Shaping a minibinder for an odorant binding protein

A methionine lies on a helical face of an odorant binding protein from Ditrysia, its greasy side chain flanked by charged lysines. That face is the target for the 73-residue minibinder whose variants are compared here. All structures and binding effects are computed, not measured.

Target sequence: MTEEELKAEFTKHVMKCLKTNPVEMAELTNLQKLIVPQRNDVKCLLACAYKSEGLMTQDGLYNLEHAYKVAELTKNGDEKRLENGKKMSDLCSEVNKQKVSDGEKGCERAGLMFKCGVENAPKFGFKL

Starting binder: VKVDVEKMTLLERAVLLRKHGTPAMREAAAFVKEIYAKLGGKGDTANEEEAPPDTRPLLIILRDLLEMWNRQQ

Co-folded model of the target and the binder:
Amino acid sequence: MTEEELKAEFTKHVMKCLKTNPVEMAELTNLQKLIVPQRNDVKCLLACAYKSEGLMTQDGLYNLEHAYKVAELTKNGDEKRLENGKKMSDLCSEVNKQKVSDGEKGCERAGLMFKCGVENAPKFGFKL
Amino acid sequence: VKVDVEKMTLLERAVLLRKHGTPAMREAAAFVKEIYAKLGGKGDTANEEEAPPDTRPLLIILRDLLEMWNRQQ
Repeated sequence: MTEEELKAEFTKHVMKCLKTNPVEMAELTNLQKLIVPQRNDVKCLLACAYKSEGLMTQDGLYNLEHAYKVAELTKNGDEKRLENGKKMSDLCSEVNKQKVSDGEKGCERAGLMFKCGVENAPKFGFKL
Repeated sequence: VKVDVEKMTLLERAVLLRKHGTPAMREAAAFVKEIYAKLGGKGDTANEEEAPPDTRPLLIILRDLLEMWNRQQ
């Protein structure tokens, strides 16, 4: 699975979640530009998409087991890419330790997860 | 065979992705088309600036998916 195919998968989940988590259309453009959302409605859209894709548990937590499966699927025969994917996953799983005010909804934590991905993916050799 | 996305209307972009895209691209295109129609879009223009302003992000999504599809060909 390529990084482009992974983006298409996530896009599918975001589009599906718009039906139950509507946001201003300008906010979709900001997400496409990798701008970390400030609005709670956008964070809840991300939480829905992450839960639908599996990177967030139904309890609103970063799902490290799923992240490792994604790293395996995207290594493309490159064991260094797999190692970097797991390292990034371990780093971003630290969002589970941060206090959030919305519990299992996961909207605040989804924002932290998106921020971690945007800030760290290039450092581990991944393109967003 | 690669396509020239800038010359395709929204409807043409959605039809191609629905017919030839990966499963994820097909589902994303279906959702985008549904939302676009609810916002009053008809999908008969290739010019993103001519589309209703609140539908422009949806056109950009279809363009990005088609560019991904082009790179896989």

The methionine is the target's M15, and the binder meets its neighborhood with helices 2 and 3. Each step mutates the best design so far, called the template, and is judged against it.

We begin with A to T at position 24, in binder helix 2, where alanine rests against the target's A8 and E9. The mutation is predicted to be strongly unfavorable for binding. No reliable bound arrangement emerges, so crowding by the branched threonine is only a guess.

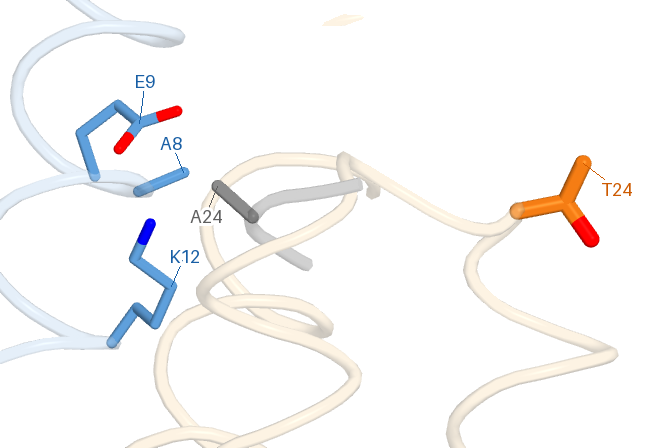
A to T at position 24, with the old side chain in gray, the new one in orange and target residues A8, E9 and K12 in blue. Here and below, any dashes link polar atoms that lie close in one sampled model; the description keeps to bonds found in a majority of the models.

Next comes L to Y at position 65, in helix 3, where leucine contacts the target's A8. Modelled association is disfavored relative to the template. The binder's placement is uncertain, but an aromatic ring may be too bulky here.

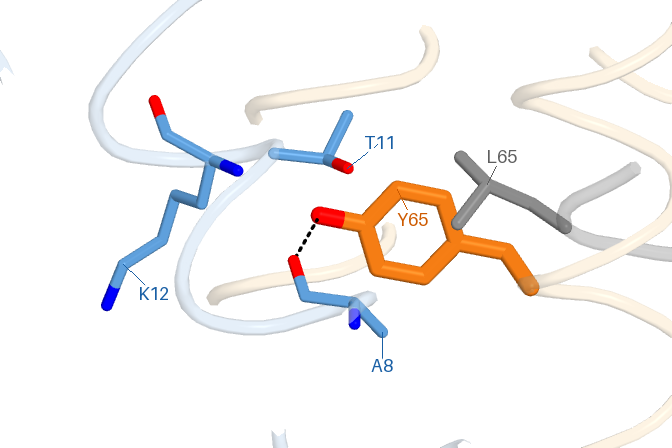
L to Y at position 65, beside target residues A8, T11 and K12.

This step pairs L to Y at position 65 with D to P at position 54, a loop residue that grazes the target's M25. Predicted binding trails the template's by a wide margin, with no dependable structure. The pair fares worse than tyrosine alone, perhaps because proline constrains the loop.

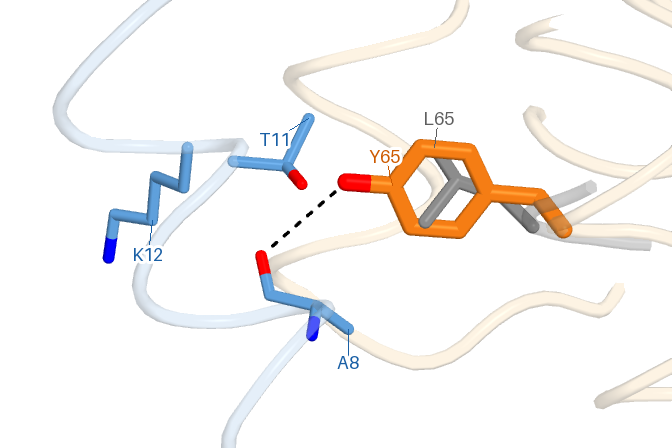
L to Y at position 65, with target residues A8, T11 and K12.

Back in helix 2, A to I at position 28 replaces an alanine lying against the target's K12. This is expected to make the binder far superior, and the variant becomes the template. Isoleucine reaches the target's A8 and T11 as well as K12, probably filling space that alanine leaves empty. That seems to outweigh the contacts lost by binder A24, V32 and L65 with target E9, M15 and A8, respectively.

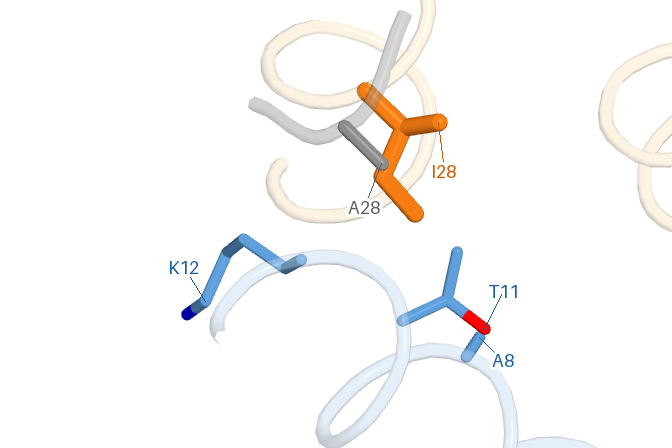
A to I at position 28, among target residues A8, T11 and K12.

Now I to M at position 28 comes with F to H at position 31, whose phenylalanine lies across the target's M15, K16 and K19. Computed affinity moves sharply downward, leaving no trustworthy complex. Flexible methionine may fit less snugly than isoleucine, but the two mutations cannot be judged separately.

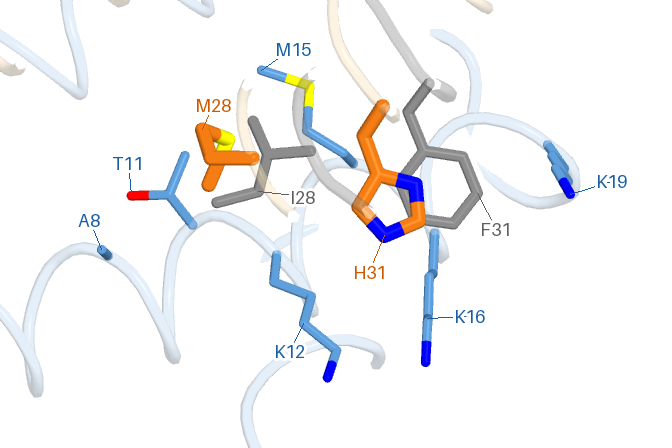
I to M at position 28 and F to H at position 31, with target residues A8, T11, K12, M15, K16 and K19.

In the loop, D to I at position 54 replaces an aspartate that now leans on the target's M25. Predicted binding is greatly diminished. A hydrophobic residue seems a natural partner for methionine, yet the binder finds no convincing placement. Aspartate may help the loop hold its shape.

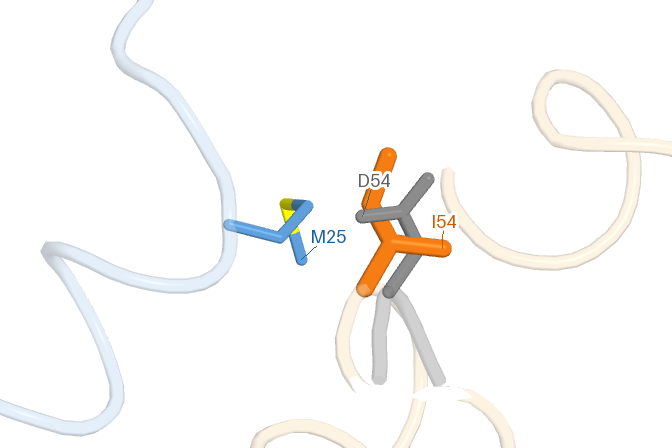
D to I at position 54, next to target residue M25.

In helix 3, M to Y at position 68 changes a side chain resting on the target's E4 and E5. It is modelled as strongly unfavorable for binding. The new contacts are unclear, though a rigid ring may follow this surface less easily than methionine does.

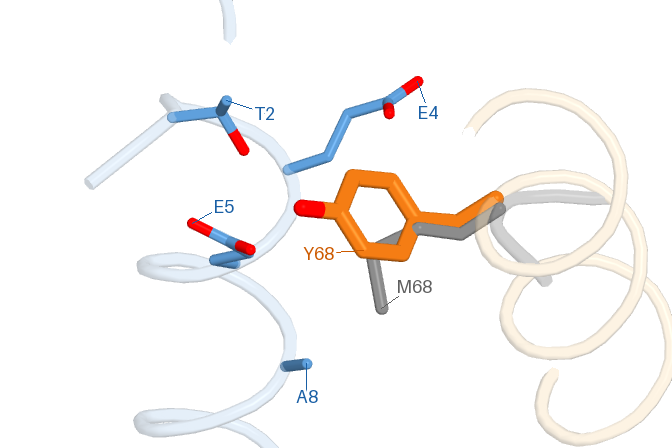
M to Y at position 68, with target residues T2, E4, E5 and A8.

I to L at position 60 arrives together with L to M at position 65. The old residues touch the target's Q32 and, faintly, A8. Predicted association is heavily disfavored relative to the template, and the bound geometry is unresolved. Both swaps keep hydrophobic character, suggesting that shape matters at one position or both.

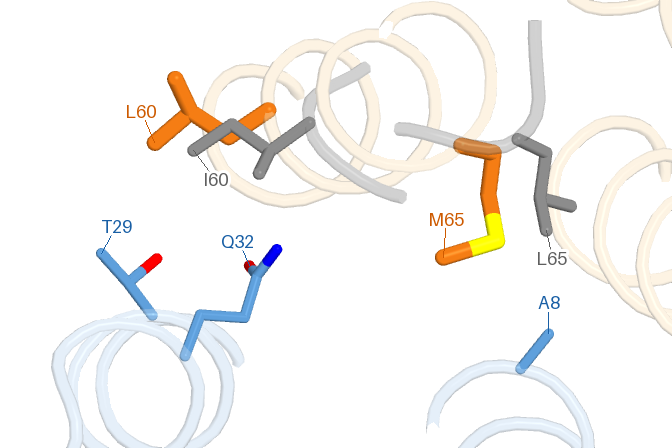
I to L at position 60 and L to M at position 65, near target residues A8, T29 and Q32.

D to L at position 64 replaces a helix 3 aspartate just within reach of the target's K7. Computed binding falls far behind the template's. There is no reliable structure to inspect, but removing a negative charge near a lysine plausibly costs an attraction.

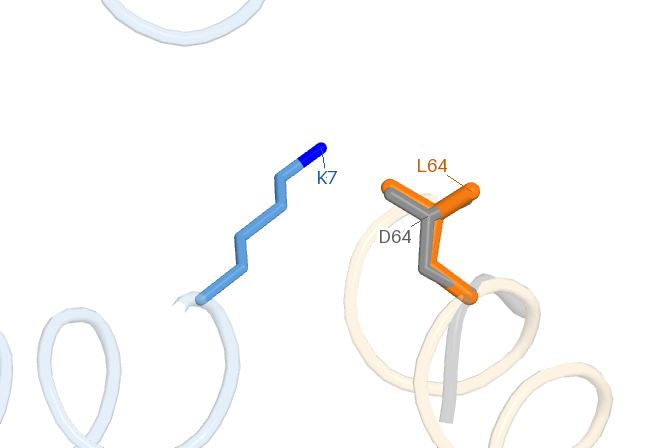
D to L at position 64, beside target residue K7.

On the same helix, I to L at position 61 shifts the branch of a side chain nestled against the target's T11 and M15. The binder is predicted to be far inferior to the template, with no settled placement. Since the two residues are the same size, the fit probably depends on isoleucine's shape.

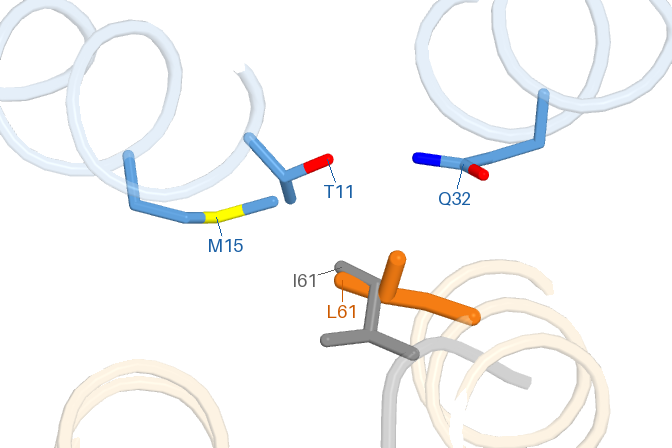
I to L at position 61, with target residues T11, M15 and Q32.

F to D at position 31 trades the ring spanning the target's M15, K16 and K19 for a short acid. Predicted affinity moves upward, and this becomes the template. Aspartate still touches M15 and forms a salt bridge, a pairing of opposite charges, with K19. This lysine-rich edge appears to suit an acid better than a ring.

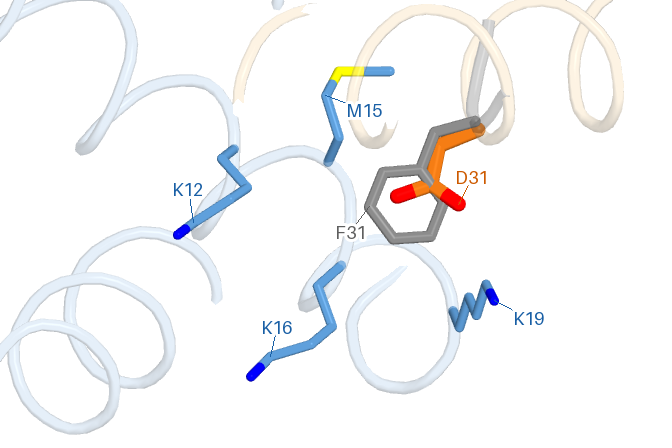
F to D at position 31, among target residues K12, M15, K16 and K19.

M to E at position 68 also introduces an acid, here in place of the methionine against the target's E4 and E5. Modelled binding is diminished. Glutamate still touches E4 but brings its negative charge close to both target acids. Repulsion is the likely cost, even though binder I28 gains contact with target A8.

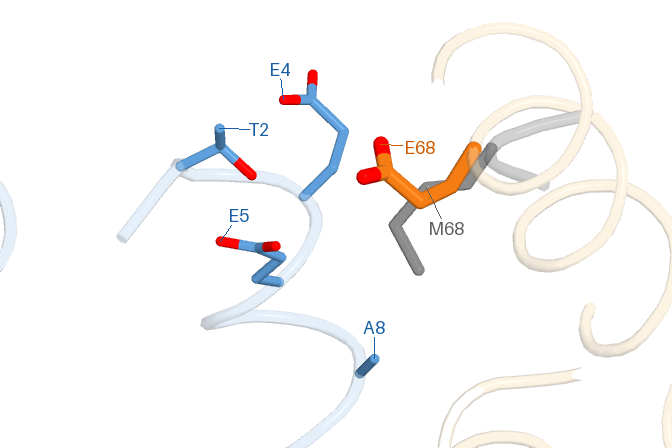
M to E at position 68, with target residues T2, E4, E5 and A8.

A to T at position 24 returns, alongside V to A at position 32. In this template, A24 only brushes the target's E9 and K12, and V32 skims M15. Predicted association is favored over the template, and both mutations carry forward.

Threonine sits against the target's A8, E9 and K12 and hydrogen bonds to E9, while binder A32 stays at the fringe of M15. Binder I61 gains contact with target T11, and binder D31 and E34 lose their salt bridges to K19. Threonine alone fared badly in the starting design, so its effect probably depends on the changes at 28, 31 or 32. Neither mutation in this pair can take sole credit.

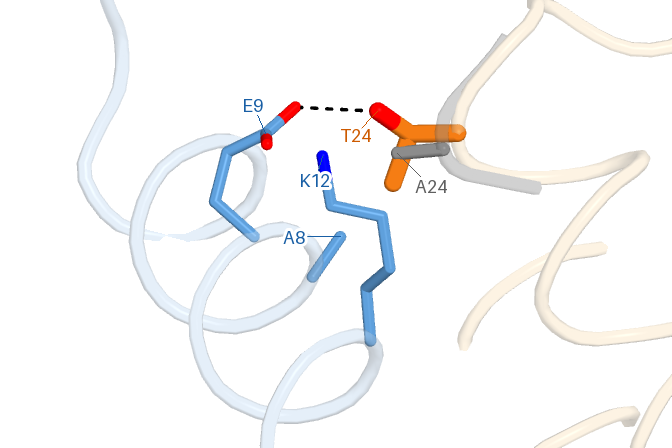
A to T at position 24, beside target residues A8, E9 and K12.

W to L at position 69 replaces a helix 3 tryptophan with no lasting target contact. The mutation is predicted to be strongly unfavorable, and no credible complex forms in the model. Interface contacts do not explain this; tryptophan may support the binder's own fold.

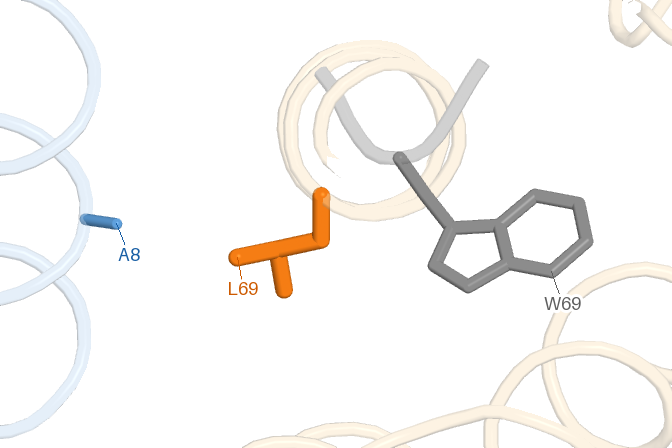
W to L at position 69, with target residue A8.

T to D at position 24 replaces the threonine that hydrogen bonds to the target's E9 and touches A8 and K12. Computed association is strongly disfavored relative to the template. The geometry is uncertain, but aspartate would likely lose that hydrogen bond and repel E9.

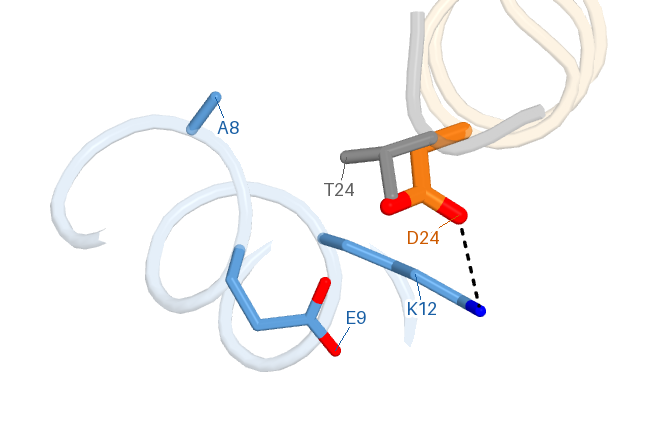
T to D at position 24, near target residues A8, E9 and K12.

D to L at position 54 revisits the loop aspartate, now in light contact with the target's M25. Predicted binding trails the template's. Leucine does settle against M25, and binder D31 regains its bridge to K19, but binder D64 loses a salt bridge to target K7. As with isoleucine, the change may disturb the loop and shift the neighboring helix.

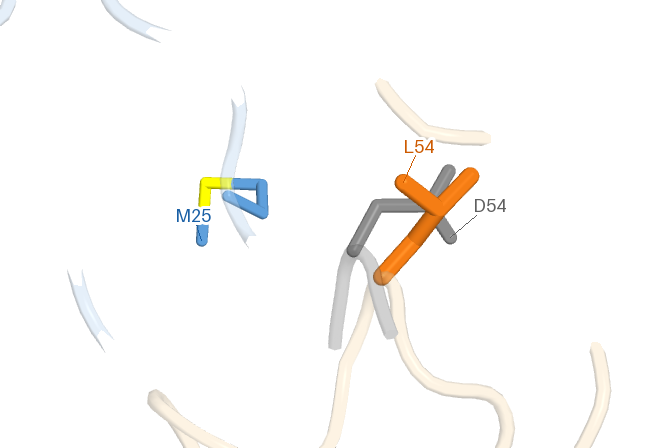
D to L at position 54, next to target residue M25.

L to Y at position 16 alters a helix 1 residue that makes no consistent contact with the target. The binder is expected to be on par with the template, which is retained. Tyrosine also stays off the interface, presumably why it matters so little.

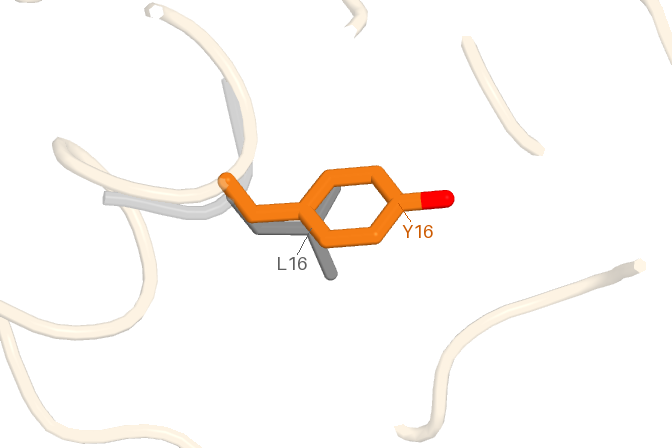
L to Y at position 16, with no target residue close enough to be drawn.

The best design carries T24, I28, D31 and A32. It is predicted to bind far better than the start, and its interface is modelled with confidence.

Final binder: VKVDVEKMTLLERAVLLRKHGTPTMREIAADAKEIYAKLGGKGDTANEEEAPPDTRPLLIILRDLLEMWNRQQ

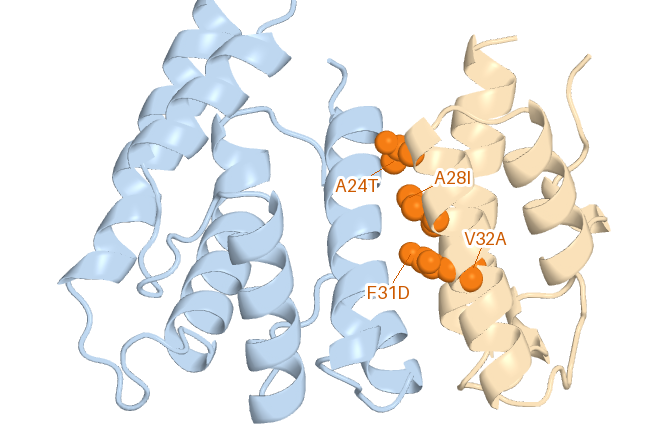
The final complex, with the target in pale blue, the binder in pale orange and side chains that differ from the start as orange spheres.

For this target, the predictions favor a closely fitted hydrophobic center. Binder I28 and I61 meet the target's T11, while I35 and L58 cover its M15 and M25. Binder P57 rests on target M25 and L28 and makes a backbone hydrogen bond to Q32, which binder I60 also touches.

Around that center, they favor complementary polar groups: binder E27 and D31 pair with target K16 in the final model, D64 with K7, and R71 with E4. Threonine at 24 suits the target's E9 when accompanied by the other helix 2 mutations, and flexible methionine suits position 68. They argue against acids facing the target's glutamates, tyrosine at 65 or 68, and leucine at 61. They also favor keeping binder D54 and W69, however little of the target those residues touch.